Sequence edits to an antibody Fv modelled against protein YffB

The target is protein YffB from Pseudomonadota, and the sequence used may represent one domain of it.

Target sequence: MSVTLYGIKNCSTMKKAFDWCEERGIEYAFHDYQKLGVPRERLVLWCQAVGWKTLVNTKGTTYRKLSPEQQEITTQSKAVALMLEYPSLIKRPVVEAEGQLLVGFDPALFASFVK

Starting Fv: VH: EVQLVESGGGLIQPGGSLRLSCVVSGFTSDLYVESWIRQAPGKGLEWVSVILTIRNINYADSVKGRFTISRDSSQNTLYLQMNSLRAEDTAVYYCARLTAGNIAWGQGTLVTVSS VL: DIQMTQSPSPLSASVGDRVTITCQASQDIYITLNWYQQKPGKAPKLLIHDATSLQAGVPSRFSGSGSGTDFTFTISSLQPEDIATYYCQQGDSNPWTFGGGTKVEIK

Folding the sequences together gives this model.
Amino acid sequence: MSVTLYGIKNCSTMKKAFDWCEERGIEYAFHDYQKLGVPRERLVLWCQAVGWKTLVNTKGTTYRKLSPEQQEITTQSKAVALMLEYPSLIKRPVVEAEGQLLVGFDPALFASFVK
Amino acid sequence: EVQLVESGGGLIQPGGSLRLSCVVSGFTSDLYVESWIRQAPGKGLEWVSVILTIRNINYADSVKGRFTISRDSSQNTLYLQMNSLRAEDTAVYYCARLTAGNIAWGQGTLVTVSS
Amino acid sequence: DIQMTQSPSPLSASVGDRVTITCQASQDIYITLNWYQQKPGKAPKLLIHDATSLQAGVPSRFSGSGSGTDFTFTISSLQPEDIATYYCQQGDSNPWTFGGGTKVEIK
Repeated sequence: MSVTLYGIKNCSTMKKAFDWCEERGIEYAFHDYQKLGVPRERLVLWCQAVGWKTLVNTKGTTYRKLSPEQQEITTQSKAVALMLEYPSLIKRPVVEAEGQLLVGFDPALFASFVK
Repeated sequence: EVQLVESGGGLIQPGGSLRLSCVVSGFTSDLYVESWIRQAPGKGLEWVSVILTIRNINYADSVKGRFTISRDSSQNTLYLQMNSLRAEDTAVYYCARLTAGNIAWGQGTLVTVSS
Repeated sequence: DIQMTQSPSPLSASVGDRVTITCQASQDIYITLNWYQQKPGKAPKLLIHDATSLQAGVPSRFSGSGSGTDFTFTISSLQPEDIATYYCQQGDSNPWTFGGGTKVEIK
């Protein structure tokens, strides 16, 4: 009802999050970056809340394909620009529930947010 | 719309303590960040502290170890516990709520630290 | 910390004048810059967010421009009710930092 999952639909971590909610009868909205875009103003708010290093996925193939100059991320403005251009750089899911923010899927922590 | 009302200011001697409160009404959405910002008489604005509902809290260096920001979400109230007050803490203290694309301010409460 | 340098301060102008205030950030903040109006004894009022986006209910004579490190705030035709101090503020990185302010007066 007040749970929103942000991410890219075809992702195993996203499927785990969807299944977890559905198994427990938790209503959620899904913001698909590929259909709706990355919400820039919200992304900035996320970075202010948890830090851009928490949001940027540096372990995936998208990051590894970036040029050396792109890979050197030292400011929030650069991180935001890259995540807007390459949404798969945003760690998945980003979860908003009850005015709280969680980055990534951790079932134990997620249960404390949605209850 | 969103209204924020600060209270708890007053006159206090150096070394004393005060607790400021900020009651928020008229807005119940969505992810937000809450902050305290102060303005010394005749001076500009200075950020003091910020909180998200997760344990993500930051302080200006000038107040670290002396000030504690906290939130009671059940009463829509933000707090600032100010200990070991100094003359340079004299200011109008504003609370603010930041959402995507907006920031709402309270009217402020005056704290005067004087012998 | 990102330092915000604001100029001029103070500023005197006549009713009807075009007023321009500039703000420079010590590092690239893209467009994550807000402009506020503060009247004596009042809280700051957000006029413009993200460098150019005018808040609802704010008169169209107010505008902002810029990106990166250099930003401009403009009042196209100064009105008596625009007497206030104007601040820029970066929201790109903690701690949020403000310009020193520009007090606008009618001469």

The site comprises a helical stretch from Arg40 to Val50, the nearby helical residues Gln76, Ser77, Val80 and Phe113, and strand and loop residues from Ser2 to Thr4 and Glu96 to Leu101. Binder residues carry the prefix VH or VL, and unprefixed residues belong to the target. Numbering is sequential along each chain and follows no antibody scheme. All structures and binding outcomes described here come from calculation, and none is a measurement.

Trial 1. VH L31W and VH I54Y are made together on the starting design. VH Leu31, in CDR-H1, rests against Leu45, Glu96, Gln100 and Leu101, while VH Ile54, in CDR-H2, has no consistent target contact. The pair is predicted to weaken binding greatly and is dropped. No reliable bound structure emerges. One or both large rings may crowd the interface, but their effects cannot be separated.

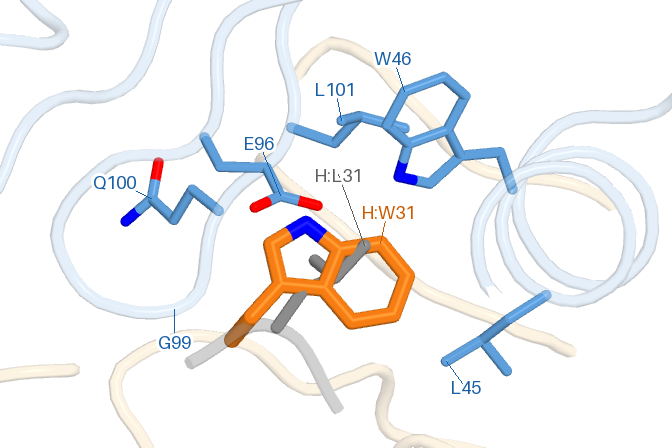
VH L31W near Leu45, Trp46, Glu96 and Gly99 to Leu101, with the old side chain gray, the new one orange and target residues blue. In every panel, a dashed line is a polar contact in that particular model; the text follows the consensus of the predictions, so the two can differ.

Trial 2. VH D30N is combined with VH L31P. VH Asp30 forms a salt bridge with Arg42 but also lies near the like charge of Glu96, and VH Leu31 covers the patch around Leu45 and Leu101. The variant ranks worse, so the starting design stays. Its placement on the target is too uncertain to interpret. Asparagine removes the charge and proline restricts the loop backbone, and either could be responsible.

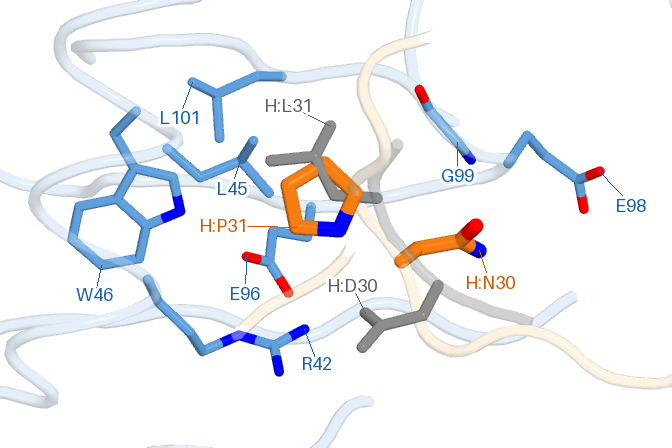
VH D30N and VH L31P with Arg42, Leu45, Trp46, Glu96 and Leu101.

Trial 3. VH L98Q changes a CDR-H3 leucine that only grazes Leu45. The edit is predicted to stabilize the complex and is carried forward. VH Gln98 lies against Leu45, the backbone of VH Gly101 gains a hydrogen bond to Glu41, and VH Leu31 loses contact with Gln100. Glutamine may suit this border of the hydrophobic patch because its methylenes can meet Leu45 while its amide tolerates polar surroundings.

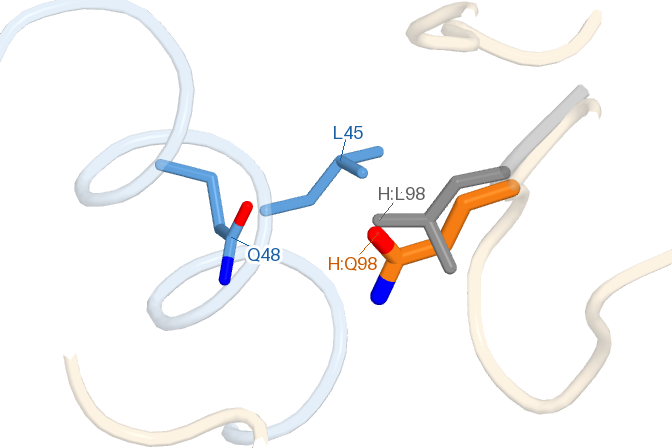
VH L98Q beside Leu45 and Gln48.

Trial 4. VH L31F replaces a leucine that now contacts Leu45 and Glu96. The calculation strongly favors the edit, and this variant becomes the best design so far. VH Phe31 reaches Leu45, Ala49, Glu96, Gln100 and Leu101, and its neighbor VH Tyr32 meets Gly99 through a hydrogen bond between backbones. VL Tyr30 shifts from Arg40 to Ser77, and the hydrogen bonds from VH Gly101 to Glu41 and from VL Thr32 to Arg40 disappear. The flat ring probably fills the space between the target's helix and strands more completely than leucine does.

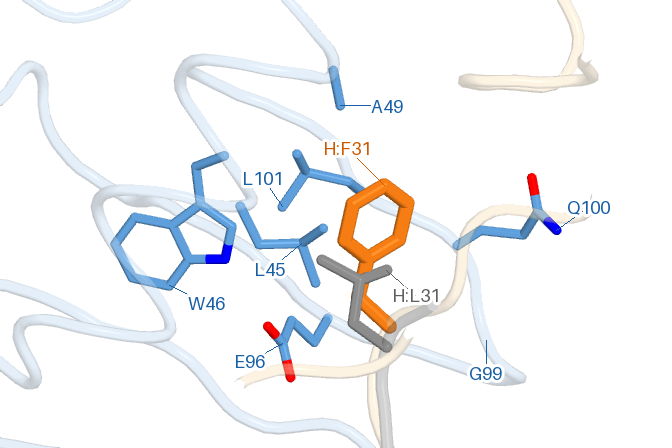
VH L31F among Leu45, Trp46, Ala49, Glu96, Gln100 and Leu101.

Trial 5. VL D28A shortens a CDR-L1 aspartate in marginal contact with Ser77. The edit is predicted to weaken binding and is not kept. VL Ala28 makes no lasting target contact. VL Ile31 picks up Val44, while the bond between VH Tyr32 and Gly99 is lost. So faint an original contact does not readily explain the result.

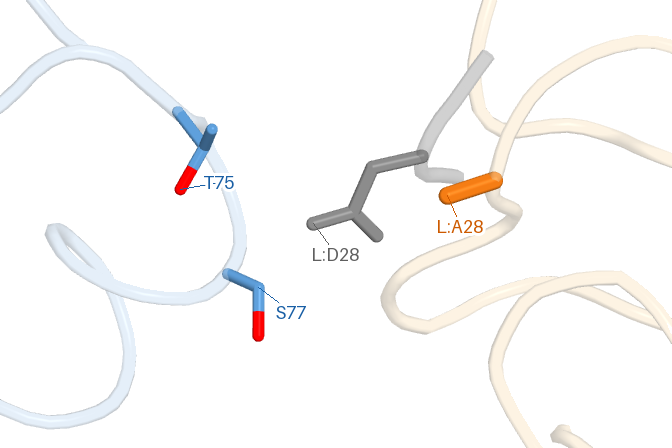
VL D28A near Thr75 and Ser77.

Trial 6. VH T53L enlarges a CDR-H2 threonine that brushes Ala49 and Val50. The variant ranks far worse than the best design so far and is discarded. VH Leu53 lies against Gln100, and VH Tyr32 loses its bond to Gly99. VL Tyr30 regains Arg40, and VL Asp92 bonds to the Ser77 backbone. These distant changes suggest that the longer side chain nudges the whole Fv into a less favorable position.

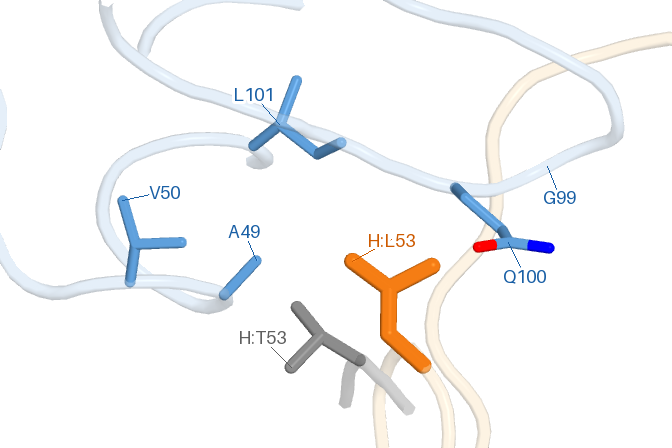
VH T53L with Ala49, Val50 and Gly99 to Leu101.

Trial 7. VH F31V substitutes a small branched side chain for the ring that spans Leu45, Ala49, Glu96, Gln100 and Leu101. A large destabilization of the complex is predicted, and phenylalanine is retained. VH Val31 still touches Leu45, Glu96 and Leu101 but misses Ala49 and Gln100. The surrounding contacts largely revert to those seen before trial 4. Valine appears too short to fill this space.

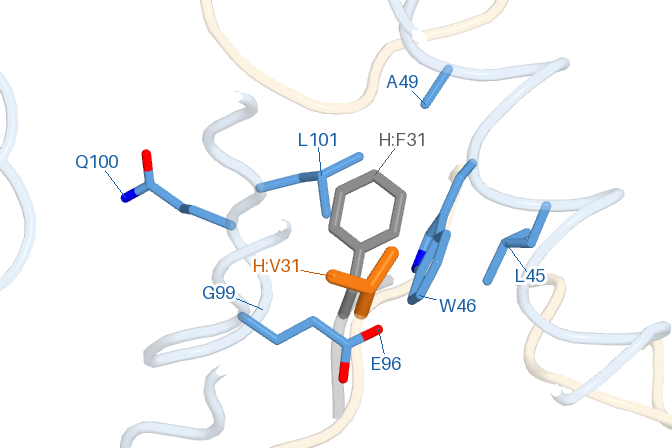
VH F31V among Leu45, Ala49, Glu96, Gln100 and Leu101.

Trial 8. VH N56H is paired with VL D92L. VH Asn56, in CDR-H2, hydrogen bonds to the Ala49 backbone, and VL Asp92, in CDR-L3, sits against Gln76. The calculation disfavors the pair, and neither edit is kept. VH His56 only skims Ala49, and the bond between VH Tyr32 and Gly99 is absent. VL Leu92 contacts Gln76 and Ser77 and bonds to Gln76 through its backbone. The lost bond to Ala49 or the placement of leucine on a polar surface may outweigh these additions.

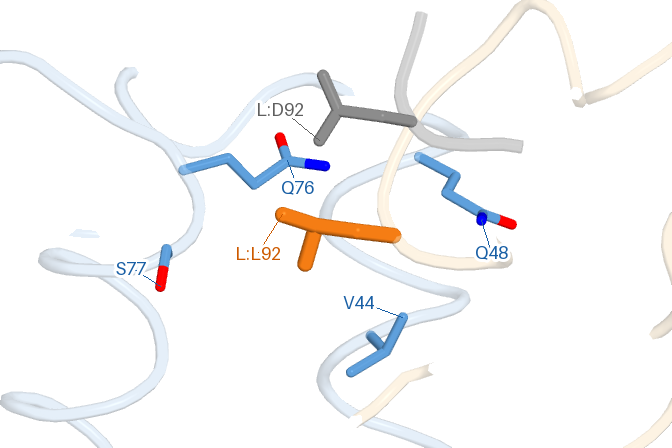
VL D92L near Val44, Gln48, Gln76 and Ser77.

Trial 9. VH D30Y and VH F31L alter the aspartate paired with Arg42 and the ring seated by Leu45 and Leu101. Together they are predicted to weaken binding substantially and are set aside. VH Tyr30 touches Ser2 and forms a backbone hydrogen bond with Gly99, from which VH Tyr32 withdraws. The salt bridge is gone, and VH Leu31 contacts only Glu96. Given trial 4, losing the phenylalanine is a likely contributor, and the tyrosine cannot be judged separately.

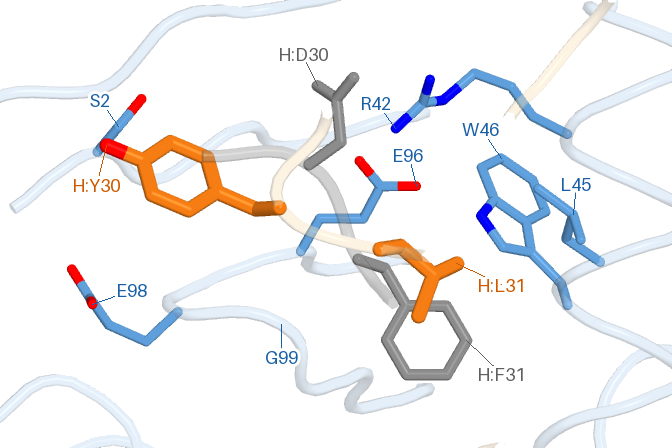
VH D30Y and VH F31L with Ser2, Arg42, Leu45, Glu96 and Gly99.

Trial 10. VH F31M puts a flexible thioether in place of the ring lying between Leu45, Ala49 and the strand residues. The variant ranks much worse and is abandoned. VH Met31 reaches Leu45, Trp46, Glu96 and Leu101 but, like valine, misses Ala49 and Gln100. VH Tyr32 loses its bond to Gly99, and VH Ala100 leaves Arg42. Length and hydrophobicity seem insufficient without the breadth and rigidity of a phenyl ring.

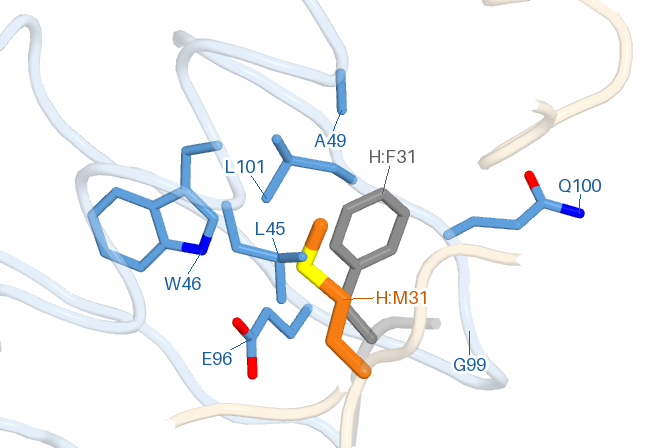
VH F31M among Leu45, Trp46, Ala49, Glu96, Gln100 and Leu101.

Trial 11. VH D30T is combined with VH V33I. VH Asp30 lies between the attraction of Arg42 and the repulsion of Glu96, and VH Val33 makes only light contact with Leu45. The pair is predicted to strengthen binding, and both edits enter the best design so far. VH Thr30 contacts Ser2, hydrogen bonds to Glu96 and takes over the Gly99 backbone bond from VH Tyr32. VH Ile33 settles against Leu45 and Ala49. In addition, VH Ile54 meets Phe113 and bonds through its backbone to Gln100, and framework VH Arg71 bonds to the Gly99 backbone. Replacing repulsion with a hydrogen bond may more than repay the lost salt bridge, and isoleucine adds nonpolar contact, but neither edit can be credited alone.

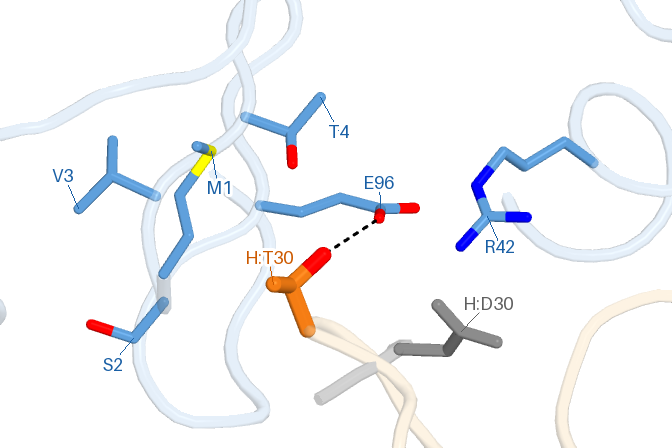
VH D30T with Met1 to Thr4, Arg42 and Glu96.

Trial 12. VH Q98M replaces a glutamine that at this stage both touches Leu45 and hydrogen bonds to Gln48. Predicted binding is essentially unchanged, and glutamine stays. VH Met98 keeps the Leu45 contact without the hydrogen bond. Since leucine fares worse than glutamine here, a long unbranched side chain may matter more than polarity.

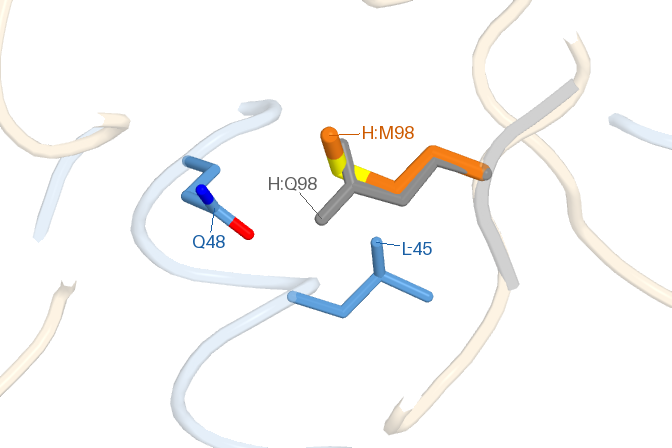
VH Q98M beside Leu45 and Gln48.

Trial 13. VL I31L exchanges a CDR-L1 isoleucine at the fringe of Arg40 for its isomer. The variant ranks about the same and is not adopted. VL Leu31 touches Arg40 just as faintly, so branching probably matters little at this peripheral position.

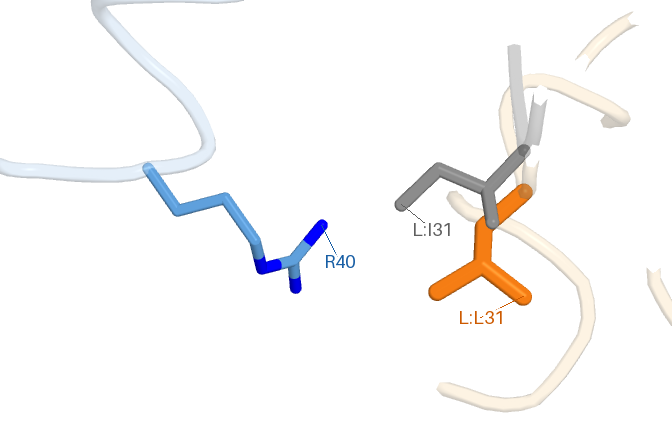
VL I31L next to Arg40.

Trial 14. VL G91Y adds a large side chain to a CDR-L3 glycine whose backbone hydrogen bonds to Gln48. The edit is predicted to destabilize the complex, and glycine remains. VL Tyr91 preserves that bond and lies against Val44 and Gln48, while VL Asp92 and VL Asn94 gain hydrogen bonds involving Gln76 and Gln48, respectively. However, VH Phe31 loses a contact it had acquired with Trp46, VL Tyr30 leaves Val80, and VL Thr32 leaves Gln48. The ring may win its own contacts by displacing better ones.

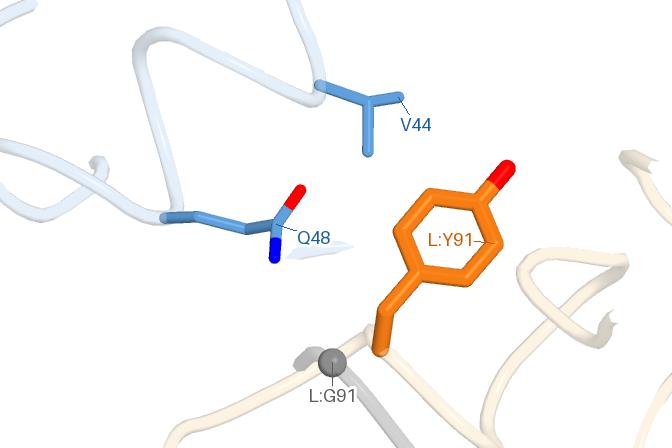
VL G91Y beside Val44 and Gln48.

Trial 15. VL S53T adds a methyl group to a CDR-L2 serine that lightly touches Arg40 and Glu41. The calculation shows no clear preference, so serine is kept. VL Thr53 only grazes Glu41, and the position seems too remote for a methyl group to matter.

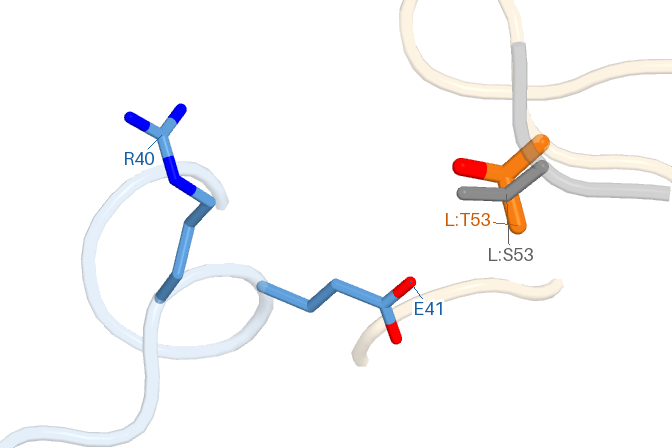
VL S53T near Arg40 and Glu41.

Trial 16. VH F31I is made with VL I31G. VH Phe31 now contacts Leu45, Trp46, Ala49, Glu96, Gln100 and Leu101, whereas VL Ile31 scarcely reaches Arg40. The pair is strongly disfavored by the calculation and is dropped. No dependable binding geometry is obtained. The other replacements of VH Phe31 point to loss of the ring as the likelier cause, although glycine could also loosen CDR-L1.

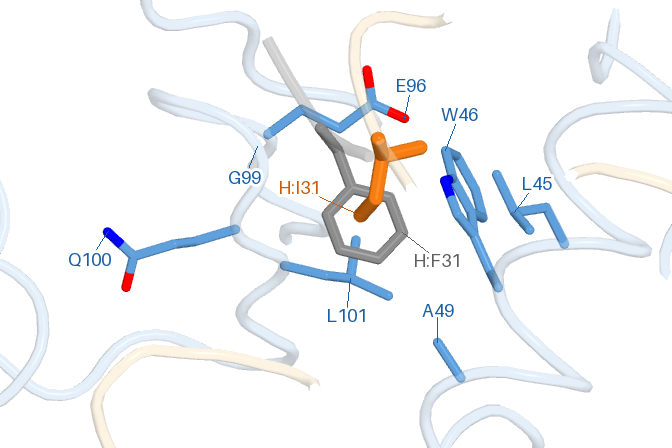
VH F31I among Leu45, Trp46, Ala49, Glu96, Gln100 and Leu101.

Trial 17. VH I54V trims an isoleucine that rests against Gln100 and Phe113 and bonds to Gln100 through its backbone. The ranking hardly moves, and isoleucine is retained. VH Val54 preserves these contacts, and VH Thr30 gains a hydrogen bond to Thr4. The extra carbon of isoleucine appears dispensable.

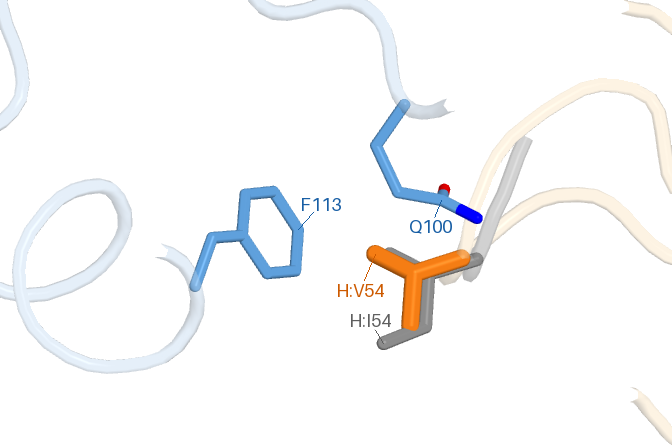
VH I54V beside Gln100 and Phe113.

The best design overall is that of trial 11, which carries VH D30T, L31F, V33I and L98Q with an unchanged VL. It ranks far better than the starting design, and its interface is modelled with confidence.

Final Fv: VH: EVQLVESGGGLIQPGGSLRLSCVVSGFTSTFYIESWIRQAPGKGLEWVSVILTIRNINYADSVKGRFTISRDSSQNTLYLQMNSLRAEDTAVYYCARQTAGNIAWGQGTLVTVSS VL: DIQMTQSPSPLSASVGDRVTITCQASQDIYITLNWYQQKPGKAPKLLIHDATSLQAGVPSRFSGSGSGTDFTFTISSLQPEDIATYYCQQGDSNPWTFGGGTKVEIK

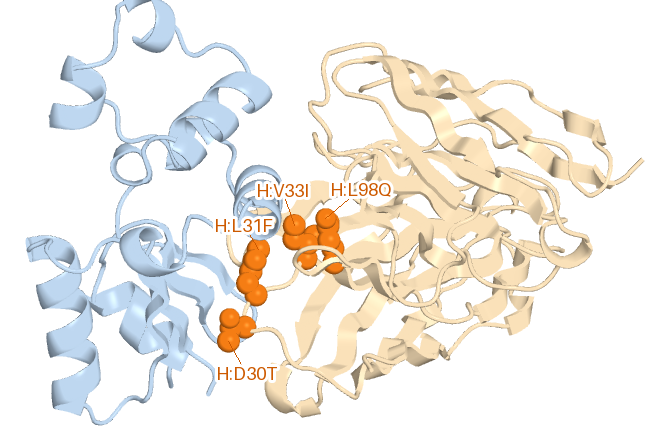
The whole final complex, with the target pale blue, the binder pale orange and side chains that differ from the start as orange spheres.

Above all, the predictions favor phenylalanine at VH 31, in the space bounded by Leu45, Trp46, Ala49, Glu96, Gln100 and Leu101. Leucine, valine and methionine are much poorer there, and tryptophan, proline and isoleucine appear only in disfavored pairs. Beside the ring, the calculation favors a small neutral hydrogen-bonding residue at VH 30, facing Glu96, together with isoleucine at VH 33, against Leu45 and Ala49. VH 98 is best served by a long unbranched side chain, either glutamine or methionine, while isoleucine or valine suffices at VH 54 against Gln100 and Phe113.

In the final model, VL supplies a largely polar rim, with VL Asp50 paired to Arg40, VL His49 bonded to Glu41, the VL Gly91 backbone to Gln48 and VL Asp92 to Gln76. Conservative swaps at VL 31 and VL 53 make no appreciable predicted difference. The predictions argue against leucine at VH 53, tyrosine at VL 91, alanine at VL 28, and histidine at VH 56 combined with leucine at VL 92. Added bulk is favored where it appears to fill the surface around Leu45 and Ala49, and disfavored where it seems to displace established contacts.